# Fitting a helical minibinder to a DjlA domain

An oily surface with a charged rim poses two chemical problems at once: a binder must cover the nonpolar side chains and also give the charges around them partners or access to water. Here that surface belonged to a co-chaperone DjlA N-terminal domain-containing protein from Pseudomonadota, and the binder was a 69-residue minibinder that met it with two helices. All structures and outcomes were computed predictions about the interface, with no experiment behind them.

Target sequence: MYDFIDLTVHNHDLFIYHRNIDHFEKKVSDFFKFFKPDLPQTQTQENINPVEMAATVLMIEMARADFEQDDLENQTIIELLQEYFGINIDDANKLFHQAEKIADDSVSLHEFTRTLHETLDPEAKNEIIEMLWRLALVDDSLDRYEDYLVRKIADLLYVSNSIVLRIKHDLTSN

Starting binder: GKEELRAELRDKEELIRAIASHDMDKYARMIRRLGLEGAEERIAYVRAAFDKLVEDFLRDLRAEYEALM

Structure prediction before any mutation:
């Protein structure tokens, strides 16, 4: 349950709360580094817009947060791609399916957040966060992992927590 | 107060288990996609080891919170 913690929490509770979670994340990363098999180099993809691909992969990871990617979430991703990138439905479907294959082979979000961070200005980064919140909120049921994932992505994009929470508030209020 | 610490601990435990479950599932999917011989045996071995890591971490976290109370 998401409750009172985000009202006025800036320094004390965020610092203490994140310490345990950051520590766990590192242990998990080290564990799977040890057990990851050696992989052959994969072939490069075709003419793919790297920003569009990165955003789509991040949305697919959001949709997979509950272990099932369903038709509502898939449709929402395709609609968001059309709305934010201005591509038609055929191109959005092609991008979506290409991104699914890339997501299947990926164990880390870092490559995709780095691409967005290096390419996008702050306003465009805020739009990415808005896309993620809209996807996470599509069925009015935001689970704890989805909330965590949006906040983690925003942190990797250097979008302030106050901006992230304002975007969420604007989408759920009134 | 103690009620607030218990609520904080419960929230952290919930998030830790969600992160763990998601990352283990990603690992399992990757191993299966690679088509390696003995994939399910490898997944089962890694899951058992990972579950121990998670439960050890949660045990230490609970002890840390009990010391605060």
């Amino acid at each position: 349950m998401y409750d009172f913690i985000d009202l006025t929490v800036h320094n004390h509770d965020l610092f203490i709360y994140h310490r345990n979670i950051d520590h766990f994340e590192k242990k998990v990363s080290d564990f799977f580094k040890f057990f990851k098999p050696d992989l052959p180099q994969t072939q490069t993809q075709e003419n793919i817009n790297p920003v569009e691909m990165a955003a789509t992969v991040l949305m697919i990871e959001m949709a997979r947060a509950d272990f099932e990617q369903d038709d509502l979430e898939n449709q929402t991703i395709i609609e968001l791609l059309q709305e934010y990138f201005g591509i038609n439905i055929d191109d959005a479907n092609k991008l979506f399916h290409q991104a699914e294959k890339i997501a299947d082979d990926s164990v880390s979000l870092h490559e995709f957040t780095r691409t967005l961070h290096e390419t996008l200005d702050p306003e465009a980064k805020n739009e990415i966060i808005e896309m993620l919140w809209r996807l996470a909120l599509v069925d009015d049921s935001l689970d704890r992992y989805e909330d965590y994932l949006v906040r983690k992505i925003a942190d990797l994009l250097y979008v302030s927590n106050s901006i992230v929470l304002r975007i969420k508030h604007d989408l759920t209020s009134n | 107060g103690k009620e607030e610490l218990r609520a904080e601990l419960r929230d952290k435990e919930e998030l830790i288990r969600a992160i763990a479950s998601h990352d283990m599932d990603k690992y399992a999917r990757m191993i299966r996609r690679l088509g390696l011989e003995g994939a399910e045996e490898r997944i089962a071995y890694v899951r058992a080891a990972f579950d121990k890591l998670v439960e050890d971490f949660l045990r230490d976290l609970r002890a840390e919170y009990e010391a605060l109370m």

Each step applied one or two edits to the template, the best binder so far. Only beneficial steps were carried forward.

## 1. Met30 to Ala

Changing Met30 to Ala was predicted to be neutral. Methionine, in the binder's first helix, had rested against the target's Pro37, whereas alanine touched Leu39 in the same loop. A long side chain seemed dispensable here.

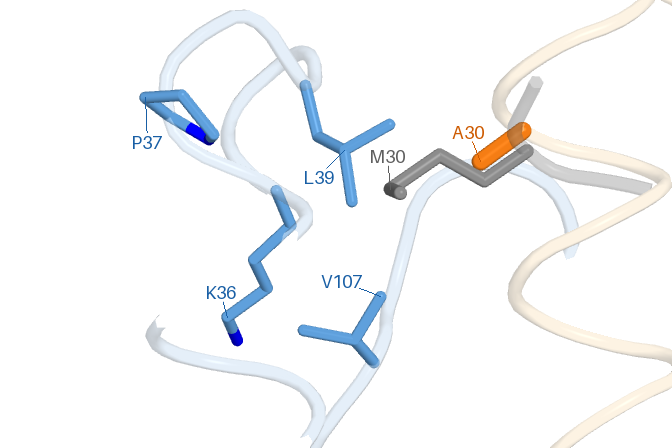
Met30 to Ala, with the old side chain gray, the new one orange, and target Lys36, Pro37, Leu39 and Val107 blue. Dashes in these pictures mark polar contacts in a single prediction; the text follows the consensus of the predictions, so the two can differ.

## 2. Phe57 to His

Phe57 to His, in the second helix, also had a neutral predicted effect. Histidine kept the contacts with target Phe24 and Lys27, lost His23, and added a hydrogen bond to Lys27. The polar gain may have offset the reduced packing.

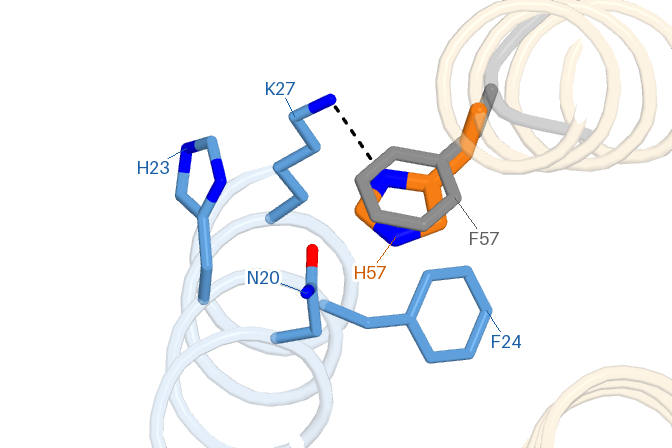
Phe57 to His beside target Asn20, His23, Phe24 and Lys27.

## 3. Tyr27 to Ile and Leu34 to Met

Together, Tyr27 to Ile and Leu34 to Met were predicted to be neutral. Isoleucine still touched target Phe32 but lost the tyrosine's packing against Phe35 and its hydrogen bond to that backbone. Methionine let go of target Pro37 and Leu39. The contacts did not explain why these losses were tolerated.

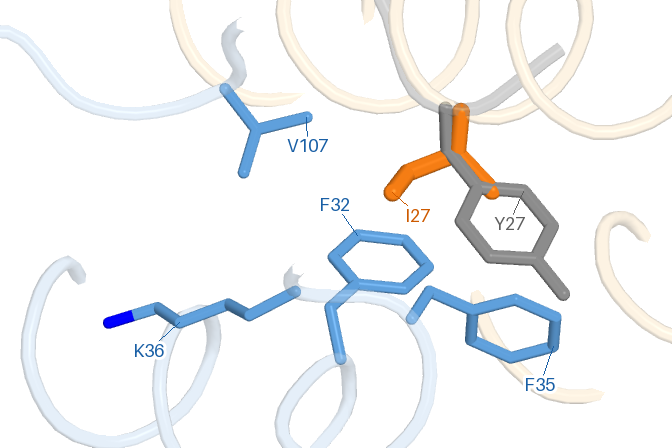
Tyr27 to Ile near target Phe32, Phe35, Lys36 and Val107.

## 4. Lys12 to Ala and Leu34 to Lys

Lys12 to Ala with Leu34 to Lys was predicted to be beneficial, and both first-helix edits entered the template. Alanine stayed against target Tyr17 but released Asn20, which now formed a hydrogen bond with the binder's Glu64. Lys34 lost target Pro37, kept Leu39 and gained a salt bridge to Asp105.

Lysine can suit such a boundary because its hydrocarbon stem packs while its tip pairs with an acid. Neither edit was tested alone, however, so the credit could not be divided.

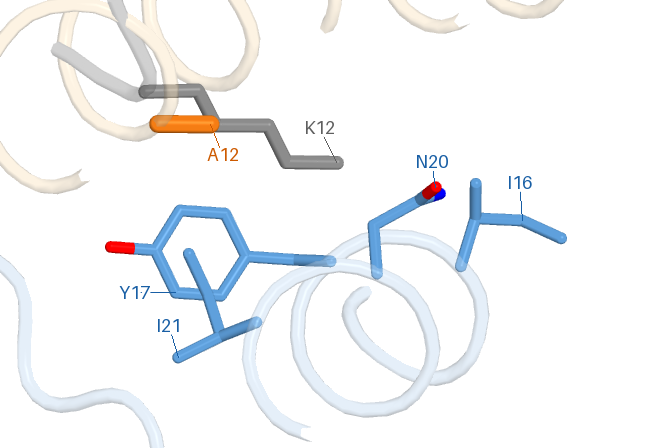
Lys12 to Ala among target Ile16, Tyr17, Asn20 and Ile21.

## 5. Leu15 to Ala

The prediction for Leu15 to Ala was neutral. Leucine had lain against target Ile21, Arg144 and Tyr148, while alanine only grazed Tyr17 and Ile21. The binder's Asp11 also lost its contacts with target Tyr17. Leu15 evidently mattered less than its snug position suggested.

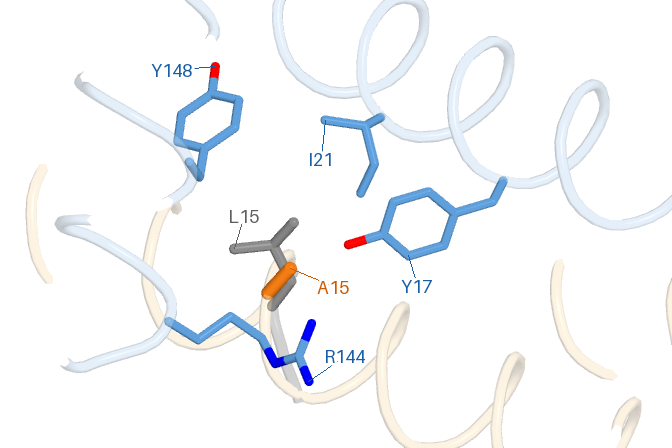
Leu15 to Ala with target Tyr17, Ile21, Arg144 and Tyr148.

## 6. Leu68 to Lys

Near the binder's C terminus, Leu68 to Lys was predicted to make no appreciable difference. Both side chains leaned on target Ile16, so the lysine stem probably stood in for leucine.

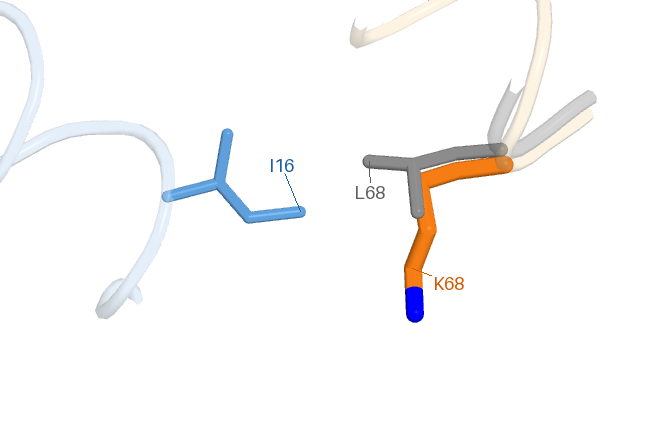
Leu68 to Lys next to target Ile16.

## 7. Asp25 to Asn

Asp25 to Asn, in the first helix, was predicted to be beneficial and joined the template. Both residues packed against target Phe67. Elsewhere, binder Glu14 reached target Arg144, and binder Lys26 gained a hydrogen bond to the backbone of target Ala103.

The edit removed a charge while nearly preserving shape. A plausible reading is that an amide cost less than a carboxylate to shield from water beside an aromatic ring.

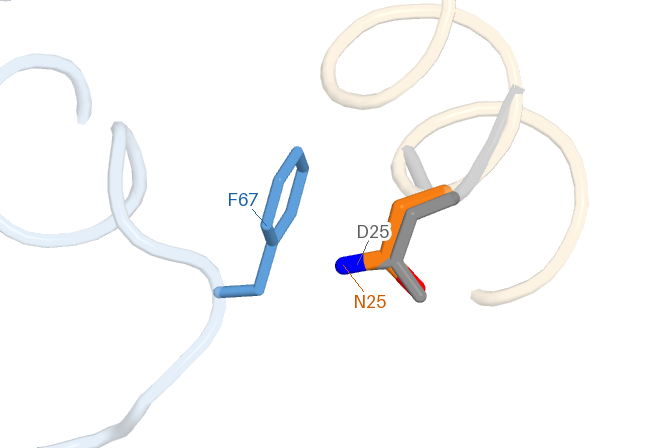
Asp25 to Asn beside target Phe67.

## 8. Ala18 to Gln and Lys26 to Arg

Pairing Ala18 to Gln with Lys26 to Arg gave a neutral prediction. Glutamine touched target Tyr145, as alanine had. Arginine preserved the salt bridge to target Glu61, but exchanged hydrogen bonds to the Ala103 and Ser106 backbones for packing against Ser106 and Val107. Keeping the charge pair may have sufficed.

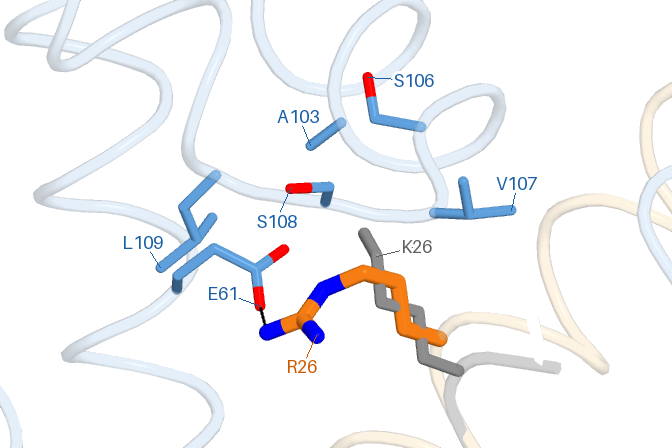
Lys26 to Arg near target Glu61, Ala103, Ser106 and Val107.

## 9. Ser21 to Met and Met30 to Arg

Ser21 to Met and Met30 to Arg were jointly predicted to be neutral. Position 21 merely brushed the target, at Phe67 before and Ala65 after. Met30 had made only glancing contacts in this template, whereas arginine hydrogen-bonded to the backbone of target Asp105. It also brought a positive charge close to target Lys36, perhaps cancelling that gain.

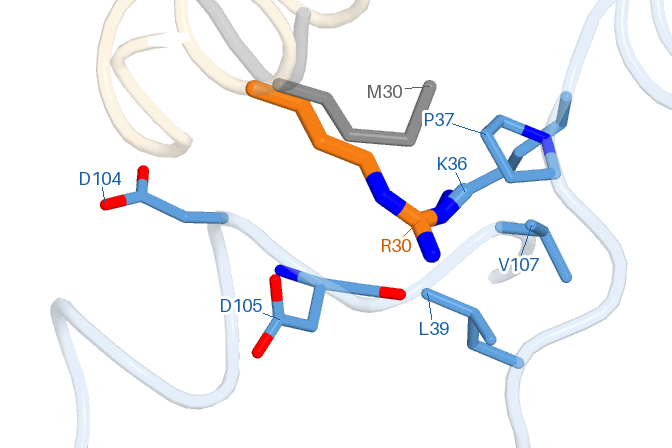
Met30 to Arg with target Lys36, Pro37, Asp104 and Asp105.

## 10. Lys2 to Arg

Lys2 to Arg left the prediction essentially unchanged. At the start of the first helix, neither residue made lasting contact with the target, and the charge was conserved.

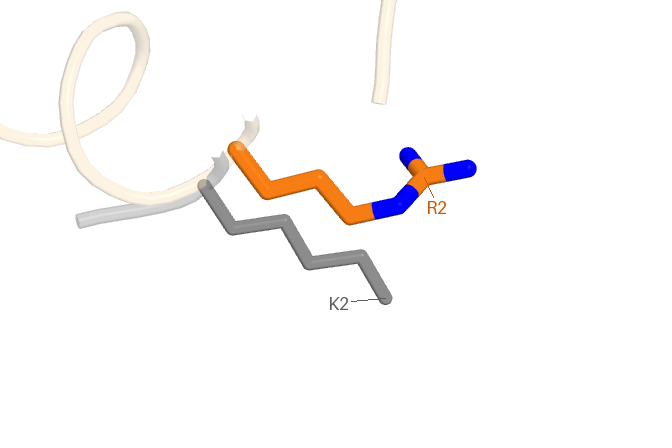
Lys2 to Arg, with no target residue near enough to draw.

## 11. Ile19 to Leu and Glu64 to Asn

The combination of Ile19 to Leu and Glu64 to Asn was predicted to be deleterious. Leucine retained target Phe24, Tyr145 and Tyr148 and added Glu25. Asparagine, shorter and uncharged, lost the glutamate's salt bridge to target Arg19 and its hydrogen bond to Asn20.

Losing this polar anchor on the second helix was a plausible cause, although the altered branching at binder position 19 could also have contributed.

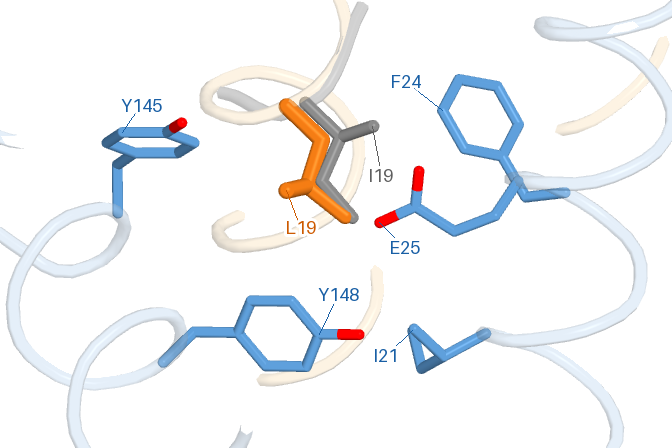
Ile19 to Leu among target Phe24, Glu25, Tyr145 and Tyr148.

## 12. Ala44 to Glu

A neutral outcome was predicted for Ala44 to Glu. This second-helix position had no persistent target partner in either form, so the new charge probably stayed in water.

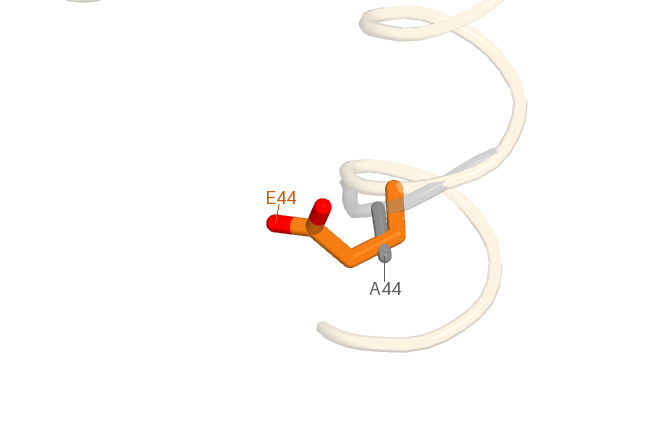
Ala44 to Glu, with no target residue within drawing range.

## 13. Phe50 to Leu

Phe50 to Leu was likewise predicted to be neutral. The smaller side chain lost target Val28 but still met Phe31 and Phe32. An aliphatic group apparently covered these rings about as well as an aromatic one.

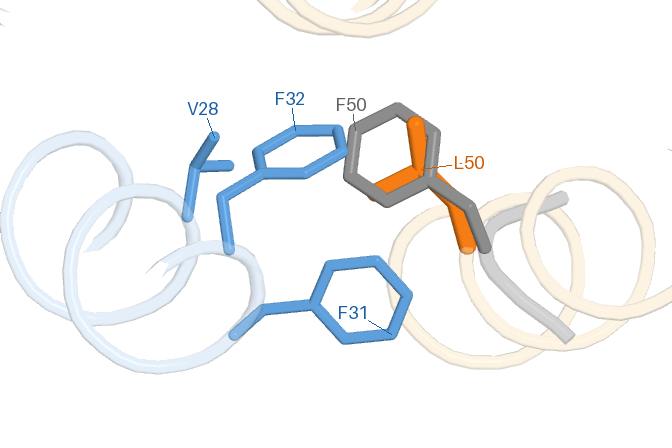
Phe50 to Leu facing target Val28, Phe31 and Phe32.

## 14. Ala18 to Leu

Ala18 to Leu was predicted to be beneficial and was carried into the template. The position's contact shifted from target Tyr145 to Arg144. Binder Met30 gained target Asp105, while some other contacts disappeared, including that of binder Ile19 with target Tyr145.

Leucine may have helped by covering the hydrocarbon part of the arginine. The polar glutamine tried in step 8 had not made that contact.

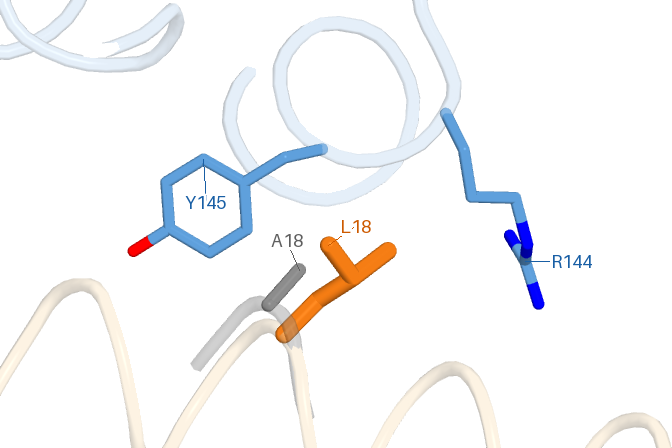
Ala18 to Leu beside target Arg144 and Tyr145.

## 15. His22 to Lys and Lys26 to Arg

For His22 to Lys with Lys26 to Arg, the predicted effect was deleterious. Histidine had nestled among target Ala65, Phe67 and Tyr145 and hydrogen-bonded to the Ala65 backbone. Lysine kept all of this except Phe67. Arg26 held the salt bridge to target Glu61 but lost Ser106 and Val107.

Arg26 had been tolerated in step 8, which cast suspicion on the loss of the histidine ring, though that earlier context was different.

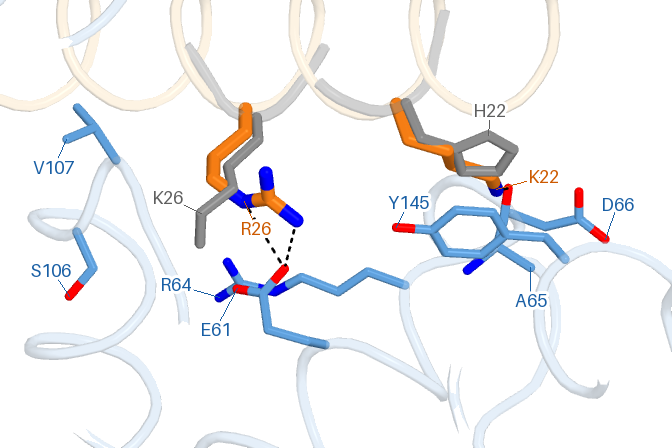
His22 to Lys and Lys26 to Arg near target Glu61, Ala65, Ser106, Val107 and Tyr145.

## 16. Leu18 to Ala and His22 to Lys

Leu18 to Ala with His22 to Lys was predicted to be strongly deleterious. Alanine gave up target Arg144 and only skimmed Tyr145. Lys22 retained target Tyr145 alone, losing Phe67, Ala65 and the backbone hydrogen bond.

This step undid the beneficial edit of step 14 and also changed its neighbor one helical turn away. Weakening adjacent contacts at once may explain the size of the penalty.

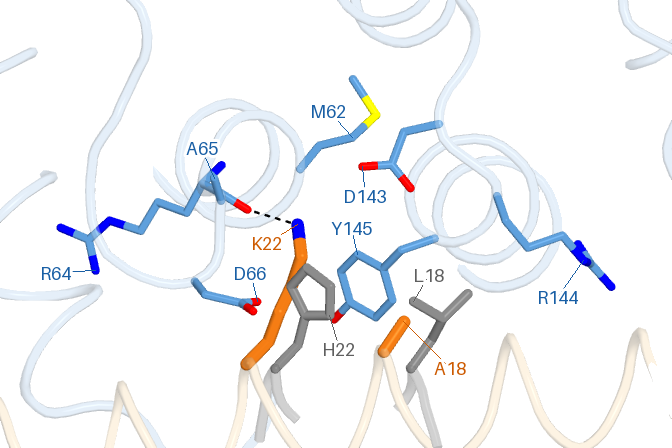
Leu18 to Ala and His22 to Lys near target Ala65, Asp66, Arg144 and Tyr145.

## 17. Asp11 to Ile

Changing Asp11 to Ile was predicted to be deleterious. Isoleucine packed against target Ile5 and Tyr17 but could reproduce neither the aspartate's hydrogen bond to Tyr17 nor its salt bridge to Arg144. Binder Glu14 paired with that arginine instead, apparently without making up the loss. Since the hydrogen bond had vanished harmlessly in step 5, the original salt bridge seemed the more important interaction.

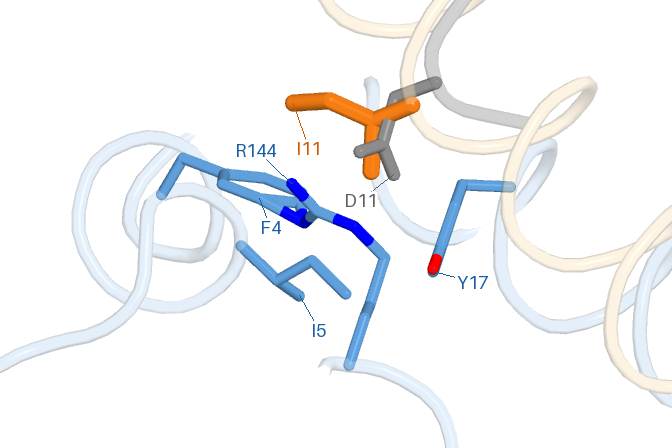
Asp11 to Ile with target Phe4, Ile5, Tyr17 and Arg144.

## 18. Ala49 to Val

Ala49 to Val came out neutral in the prediction. Both residues touched target Phe31 from the second helix, and the added bulk found no new partner.

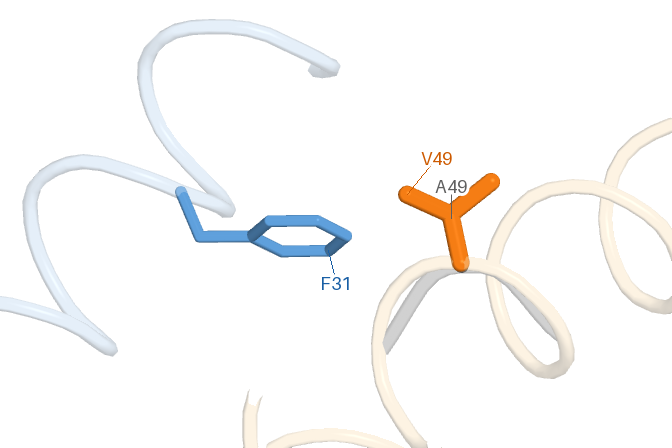
Ala49 to Val against target Phe31.

## The best design and what the target favored

The best design was the template from step 14, carrying Lys12 to Ala, Ala18 to Leu, Asp25 to Asn and Leu34 to Lys. Its interface was modelled with confidence and predicted to be far better than the starting one.

Final binder: GKEELRAELRDAEELIRLIASHDMNKYARMIRRKGLEGAEERIAYVRAAFDKLVEDFLRDLRAEYEALM

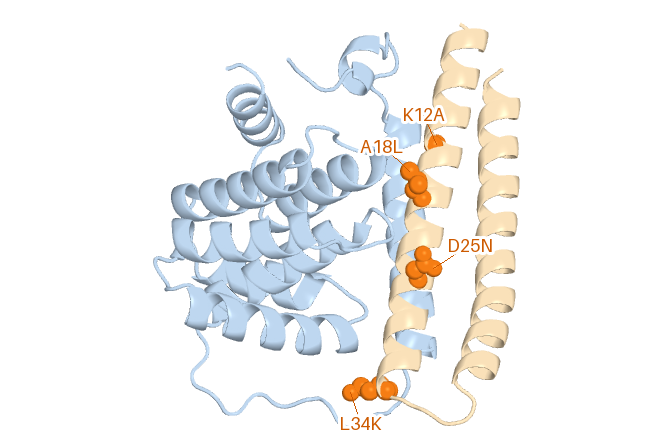
The final complex, with the target pale blue, the binder pale orange, and side chains that differ from the start as orange spheres.

The predictions favored a nonpolar face over the target's Phe24, Phe31, Phe32 and Phe35, supplied by binder residues including Ile16, Ile19, Tyr27, Val46, Phe50 and Phe57. This face tolerated several substitutions, and the gains arose around its edges.

There, the favored binder had leucine at position 18 against target Arg144 and an uncharged amide at position 25. It also had, as a pair, alanine at 12 and a lysine at 34 that reached target Asp105. Polar partners that appeared worth keeping were binder Asp11 for target Arg144, binder His22 for the target's Ala65 and Phe67, and probably binder Glu64 for target Arg19 and Asn20. Either lysine or arginine at position 26 paired with target Glu61.

The predictions argued against replacing binder Asp11 with a nonpolar residue, against lysine at 22 in both combinations tried, and against combining Leu19 with Asn64. At this target's rim, extra nonpolar contact seemed useful where it left the existing charge pairs intact.